# A nanobody against a Sorangium DUF7716 protein

The starting design is a 121-residue nanobody modelled against helices and neighbouring loops of a DUF7716 domain-containing protein from Sorangium.

Target sequence: MGTPLLKEVLQNWQKYEPDDDIYVPSGTIVTLDTPVTILPFDRHRPRRFEDLEYILSFEQVRDAIVGLEAQLRRETSAEERLAAVLHYARYDAFIDPQHVSVGRLRE

Starting binder: EVQLVESGGGTVQPGGSLRLSCEVSGTTLRIVAMGWDRQAPGKQRELVATIMSKGQTNYADSVKGRFAISRDKDKNTVYLEMNNLKPEDTAVYYCDVNLYDSYSPTSTLSWGQGTQVTVSS

Predicted complex (target, then binder):
């Protein structure tokens, strides 16, 4: 059960409850290998508590990924999903699909 | 049952302008994106422009600077203003919408029946 890696969460994003929140260890650079803590929404929980920092809810994860896939017209990789989710968390906006071009390097 | 109704197509001379409209009705699902695709005879369907629910826009390279997508925030209506039209813009233009549902974790793409745009001298 523990603290899944963000890669696993993004590969299986559809299985998580929209109202749950994602926390990461405070002060870390977030990567696919970042361990995450998933907690039910709680209006009294601060954005930073103990050694954790809130990054976004699963409703926002869904928006970011669905929005990116709508623009690309294809399923996305965990790397592409990470870029979309972090952009959404930082800017409250959908990532420009030209900025998630990792898949194009395989031509 | 989602319904998409396109209008505004027609025939214009090169350099002309047209404004397409699409009204989306028959759904209470969340709209994540609205947009326009086109398909010319003998060619594959291509994405022309997209406007995201938060207002961000994206365009195919071939139409950047000439086409503008917009949305009426009070309605589920999307517009495509097409300026400086060229013969290669001749195609059937389809309105599209991405919807998603709290009971299904994936979005669905829906399309209209299309409106013809013809650019000829």
């Amino acid at each position: 059960m523990g603290t899944p890696l963000l890669k696993e969460v993004l590969q299986n994003w559809q299985k998580y409850e929209p109202d749950d929140d994602i926390y990461v260890p405070s002060g870390t650079i977030v990567t696919l290998d970042t361990p995450v803590t998933i907690l039910p929404f709680d209006r009294h929980r601060p954005r930073r508590f103990e050694d954790l920092e809130y990054i976004l809810s699963f409703e926002q994860v869904r928006d970011a990924i669905v929005g990116l896939e709508a623009q690309l017209r294809r399923e996305t990789s965990a790397e592409e999903r990470l870029a979309a989710v972090l952009h959404y968390a930082r800017y409250d906006a959908f990532i420009d699909p030209q900025h998630v071009s990792v898949g194009r390097l395989r031509e | 049952e989602v319904q998409l109704v396109e209008s505004g197509g027609g025939t214009v001379q090169p350099g002309g302008s047209l404004r397409l409209s699409c009204e989306v009705s028959g759904t209470t699902l969340r709209i994540v994106a609205m947009g326009w695709d086109r398909q010319a005879p003998g060619k594959q369907r291509e994405l022309v422009a997209t406007i995201m629910s938060k207002g961000q826009t994206n365009y195919a390279d071939s139409v950047k600077g000439r086409f503008a997508i917009s949305r009426d925030k009070d309605k589920n209506t999307v517009y495509l203003e097409m300026n400086n039209l060229k013969p290669e813009d001749t195609a059937v233009y389809y309105c599209d919408v991405n919807l998603y549902d709290s009971y299904s974790p994936t979005s669905t793409l829906s399309w209209g029946q299309g409106t013809q745009v013809t650019v000829s001298s």

The binder's CDR1 lies near target E59, D63 and V66, and CDR2 covers the region around target F94. CDR3 stretches from target Q14 to R73, which pairs with binder D37 and D96. Numbering is sequential along each chain, not by an antibody scheme.

Binding has not been measured; all structures and outcomes here are computed predictions. Each candidate changes the binder and is compared with the reference, the best design so far.

## CDR2 beside target F94

Candidate 1 changes S53, which only grazes target F94. If you try S53M, what outcome for binding do you anticipate?

Prediction: A decline. No reliable bound arrangement emerges, so contacts cannot explain the loss. S53 stays.

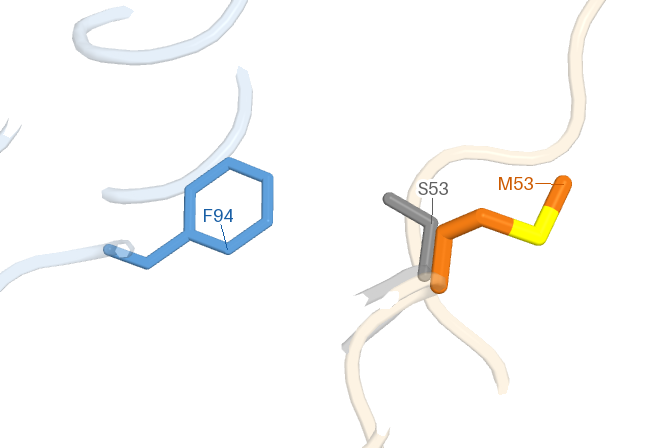
S53M near target F94, overlaid on the earlier design's pose, with the old side chain gray, the new one orange and the target blue. Here and below, any dashes link polar atoms that lie close in one sampled model; the description keeps to bonds found in a majority of the models.

## CDR3 along the target helix

Candidate 2 changes N98, which rests against target A70. Is binding worse or better with N98Y?

Prediction: Better. Tyrosine reaches target V66 and E69 as well as A70. Covering more helix with a ring apparently outweighs two lost contacts, binder R30 with target E59 and binder V32 with target F94. N98Y enters the reference.

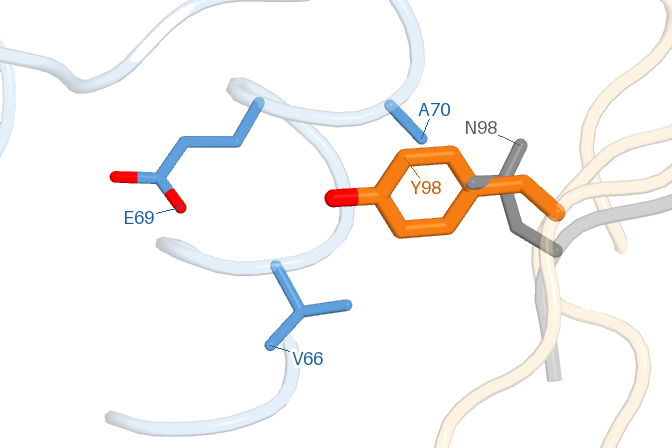
N98Y beside target V66, E69 and A70.

Candidate 3 changes Y100, which lies against target V66. True or false: Y100F costs the binder some binding.

Prediction: False; it gains binding. Phenylalanine touches target W13, R62 and V66, while binder L47 gains contact with target R73 and binder P105 with target R62. Without its hydroxyl, the ring may settle more easily against these nonpolar surfaces. Y100F is carried forward.

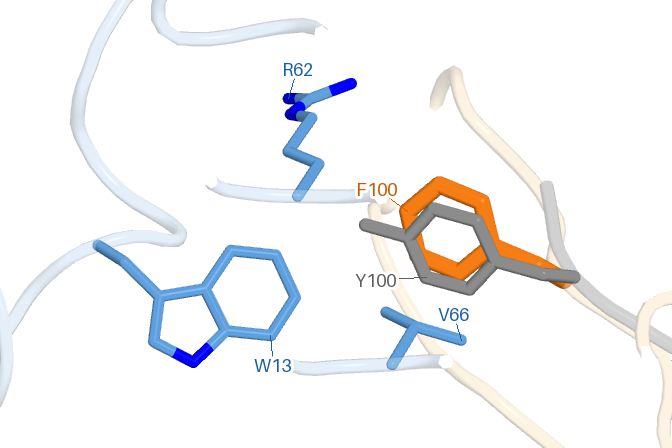
Y100F among target W13, R62 and V66.

Candidate 4 combines R30L, S53K, Y98G and S102N. In the reference, R30 forms a salt bridge with target D63, S53 brushes target F94, Y98 covers target E69 and A70, and the S102 backbone hydrogen-bonds to target R62. What outcome do you anticipate?

Prediction: A large decline, with no dependable placement of the binder. Losing the ring and the salt bridge is a plausible cause, but no change can be blamed individually. None is kept.

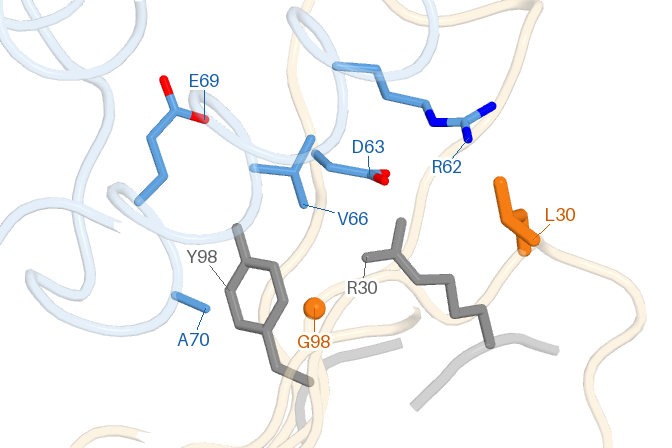
Y98G and R30L with target R62, D63, V66, E69 and A70.

Candidate 5 changes L109, which leans on target R73. Is binding worse or better with L109V?

Prediction: Much worse, and the complex becomes uncertain. Valine is shorter and branches closer to the backbone, so it may fail to reach the arginine or may distort CDR3. L109 stays.

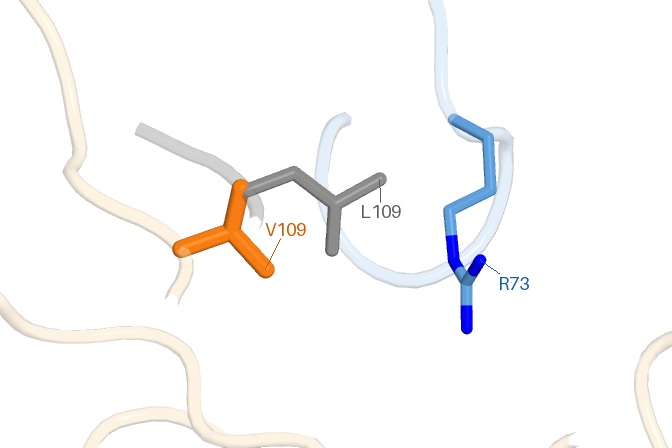
L109V beside target R73.

## The CDR3 tip and CDR1

Candidate 6 changes P105, which touches target Q14 and R62 and hydrogen-bonds to that glutamine through its backbone. True or false: P105Y costs binding.

Prediction: True, much binding is lost. Tyrosine still touches both residues, but the hydrogen bond disappears, as do binder S102's bond to target R62 and binder N58's contact with target P97. The bulky ring probably displaces the loop. The reference stands.

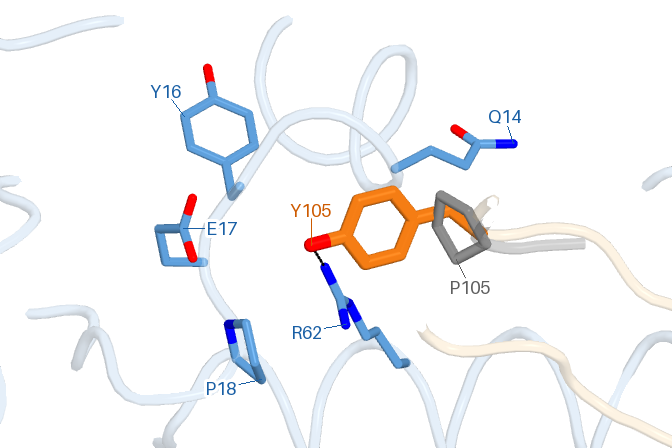
P105Y near target Q14, Y16, E17, P18 and R62.

Candidate 7 combines R30K, A33L, S102R and P105V. Beforehand, R30 pairs with target D63, A33 scarcely reaches target A70, the S102 backbone bonds to target R62, and P105 meets target Q14 and R62. What do you expect for binding?

Prediction: An improvement. L33 fits against target A70 and Q71, and V105 against target W13, Q14 and R62. K30 keeps the salt bridge, and R102 keeps the backbone bond despite bringing a like charge near target R62. Binder L47 loses contact with target R73, and binder N58 with target Q71 and P97. Added nonpolar packing may explain the gain, though no change is isolated. All four enter the reference.

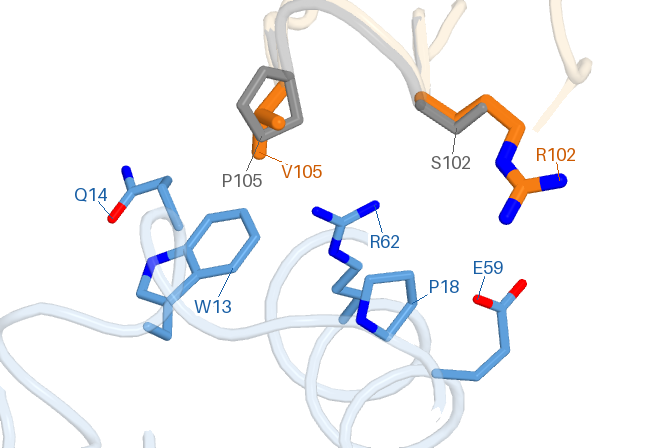
P105V and S102R with target W13, Q14, P18, E59 and R62.

## The target's D92 loop and adjoining helix

Candidate 8 changes K54. This lysine lies against target Y88 and F94, hydrogen-bonds to target Y88 and the backbone of target D92, and forms a salt bridge with that aspartate. Is binding worse or better with K54R?

Prediction: Worse. Arginine makes the same contacts, and binder R102 no longer sits close to the charge of target R62, so the contacts do not explain the decline. K54 stays.

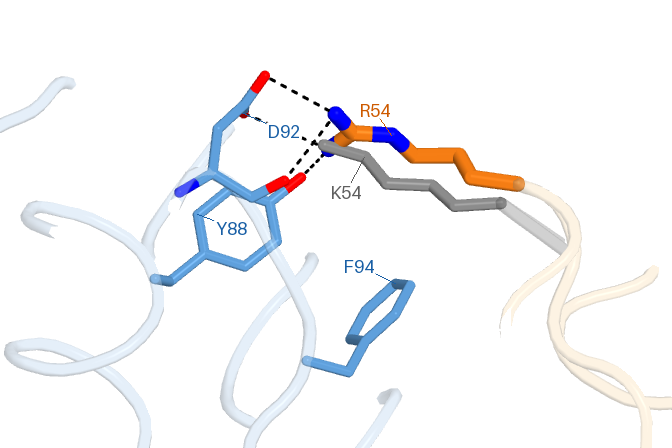
K54R beside target Y88, D92 and F94.

Candidate 9 combines L33A, K54R, D96E and Y98W. In the reference, L33 meets target A70 and Q71, K54 engages target Y88, D92 and F94, binder D96 pairs with target R73, and Y98 covers target E69 and A70. True or false: this set costs binding.

Prediction: True, and the loss is large. No convincing complex emerges. K54R is unfavorable alone, and the deeper decline suggests that the other changes add harm, perhaps by disturbing the fit along the helix. None is kept.

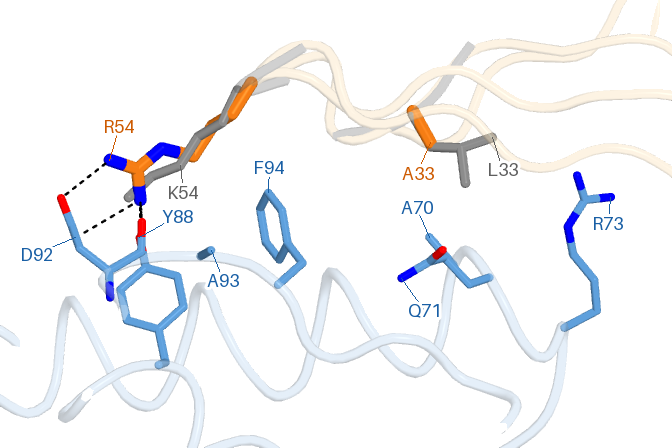
K54R and L33A with target A70, Q71, Y88, D92 and F94.

Candidate 10 changes only L33, seated against target A70 and Q71. If you try L33F, what outcome do you anticipate?

Prediction: A steep decline, leaving the binder's position unresolved. A space that accepts alanine or leucine may be too tight for a rigid ring. L33 stays.

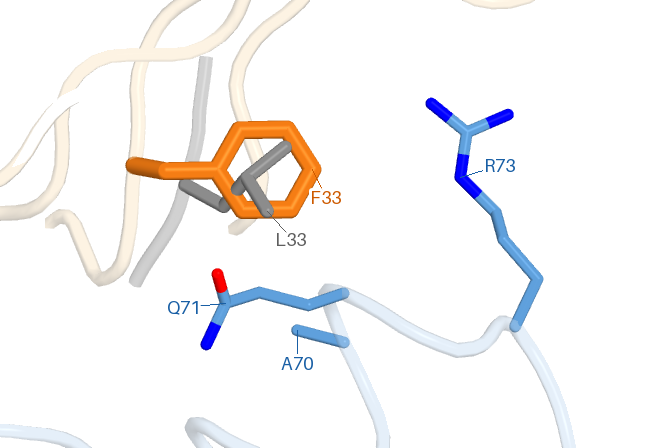
L33F near target A70, Q71 and R73.

## CDR3 and the surroundings of target R73

Candidate 11 changes S104, which has no lasting target contact. Is binding worse or better with S104T?

Prediction: Neither; it is about the same. Threonine also makes no steady contact, which probably explains the tolerance. The close approach of binder R102's charge to target R62 disappears without evident benefit. The reference keeps S104.

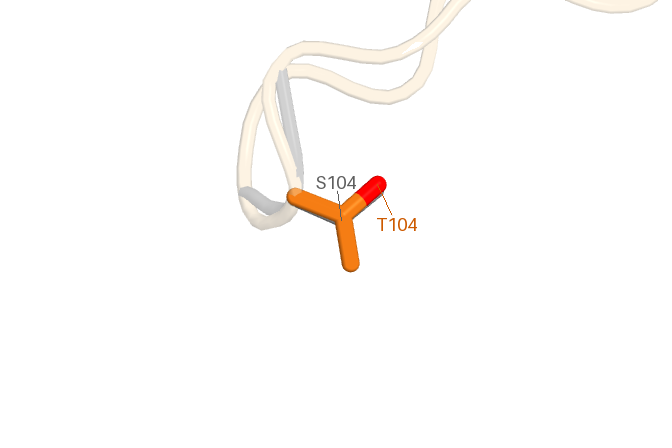
S104T, with no target residue close enough to draw.

Candidate 12 changes T50, which just skims target R73. True or false: T50R costs binding.

Prediction: False; binding is roughly retained. R50 brings a like charge near target R73, which loses its salt bridge to binder D37 but gains contact with binder Y98. Binder K54 loses its hydrogen bond to target Y88, while the charges of binder R102 and target R62 separate. These effects may offset one another. T50 stays.

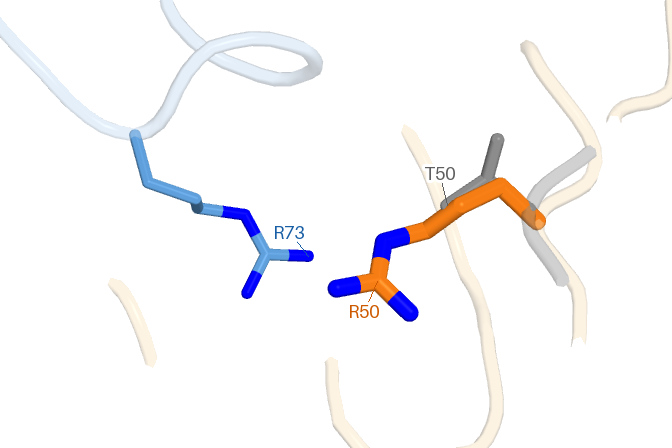
T50R beside target R73.

Candidate 13 changes F100, which in the current reference rests on target V66. What outcome do you anticipate from F100R?

Prediction: A large decline, without a trustworthy docking arrangement. Arginine probably sacrifices nonpolar packing and places positive charge near target R62. F100 stays.

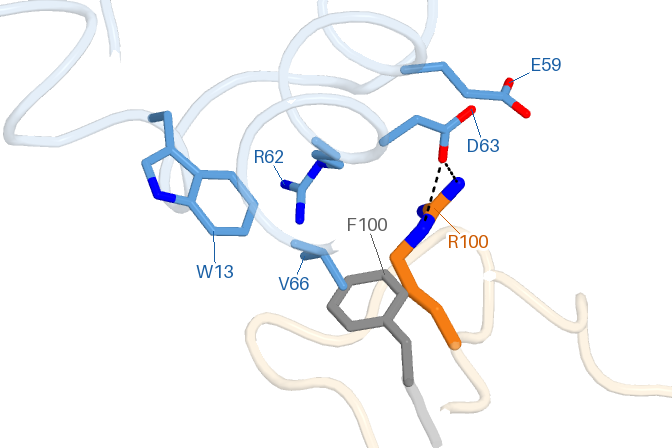
F100R among target W13, E59, R62, D63 and V66.

Candidate 14 returns to T50 and its glancing contact with target R73. Is binding worse or better with T50Y?

Prediction: Far worse, and the binder cannot be placed reliably. Since long, flexible arginine is tolerated here, the difficulty may be the ring's width and rigidity. The reference stands.

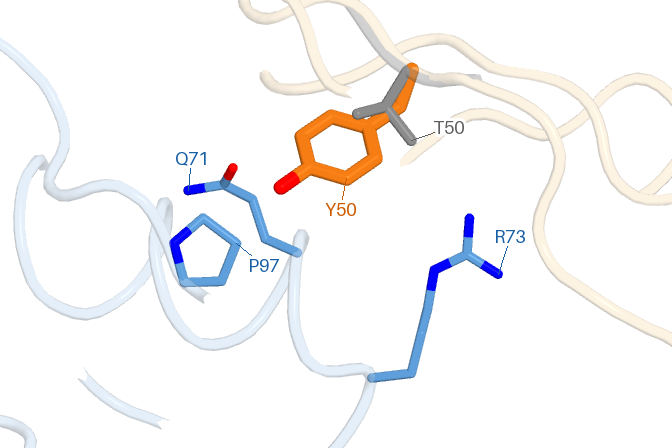
T50Y overlaid on the earlier design's pose, near target Q71, R73 and P97.

## Packing near target F94 and W13

Candidate 15 combines L33A, M52L, R102S and V105P. Currently L33 touches target A70 and Q71, M52 touches target G67, Q71 and F94, the R102 backbone bonds to target R62, and V105 meets target W13, Q14 and R62. True or false: these changes cost binding.

Prediction: True, some binding is lost. A33 only grazes target A70, L52 misses target G67, and P105 misses target W13, although S102 keeps the backbone bond. Binder N58 regains target Q71 and P97, but binder K54 loses its hydrogen bonds to target Y88 and D92. Thinner packing across several sites may be responsible. None of the changes is kept.

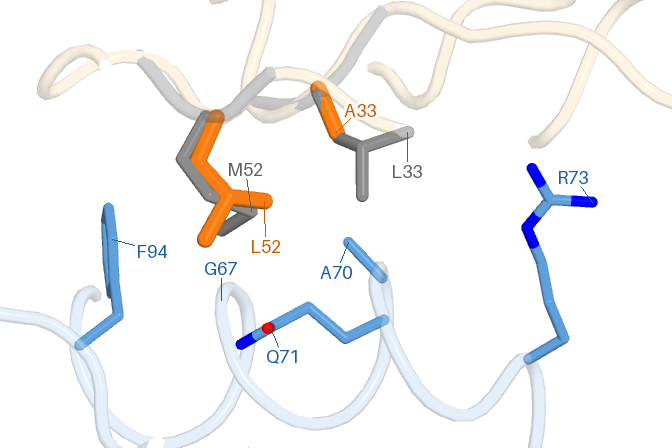
M52L and L33A with target G67, A70, Q71, R73 and F94.

Candidate 16 changes only V105, nestled against target W13, Q14 and R62. If you try V105S, what do you expect?

Prediction: A decline. Serine touches target Q14 and bonds to it through the backbone, but loses target W13 and R62. With tyrosine also faring poorly, the site seems to suit a compact nonpolar side chain. V105 stays.

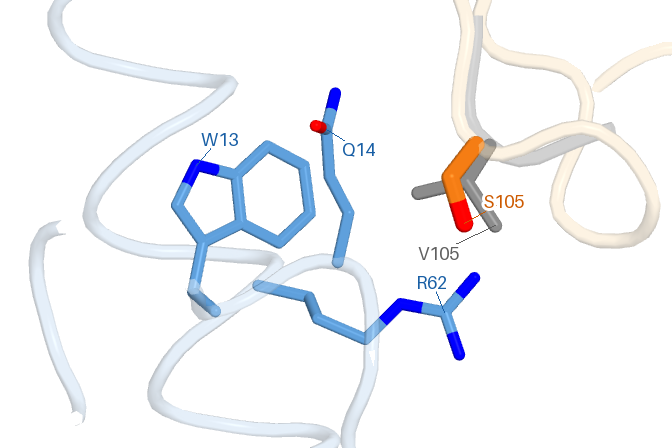
V105S beside target W13, Q14 and R62.

## The whole interface

The best design is candidate 7, carrying R30K, A33L, N98Y, Y100F, S102R and P105V. Its complex is modelled with confidence, and it is predicted to bind far better than the start.

Final binder: EVQLVESGGGTVQPGGSLRLSCEVSGTTLKIVLMGWDRQAPGKQRELVATIMSKGQTNYADSVKGRFAISRDKDKNTVYLEMNNLKPEDTAVYYCDVYLFDRYSVTSTLSWGQGTQVTVSS

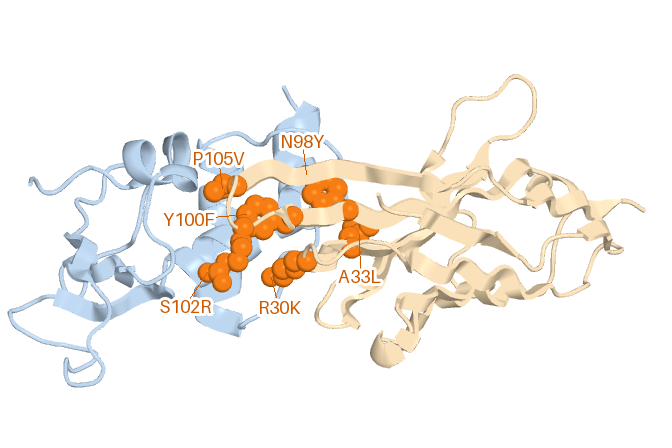
The final complex, with the target pale blue, the binder pale orange and side chains that differ from the start as orange spheres.

The predictions favor aromatic cover over target V66, E69 and A70, supplied by binder Y98 and F100, each beneficial as a single change. Around these rings they favor nonpolar packing from binder L33, M52, V105 and L109, although the advantages of L33 over alanine and M52 over leucine are inferred only from combined changes.

The favored design also matches charges: binder K30 with target D63, binder D37 and D96 with target R73, and binder K54 with target D92, where lysine is preferred to arginine.

In the binder, the predictions argue against rings at 33, 50 and 105, methionine at 53, arginine at 100, and smaller replacements such as serine at 105 or valine at 109.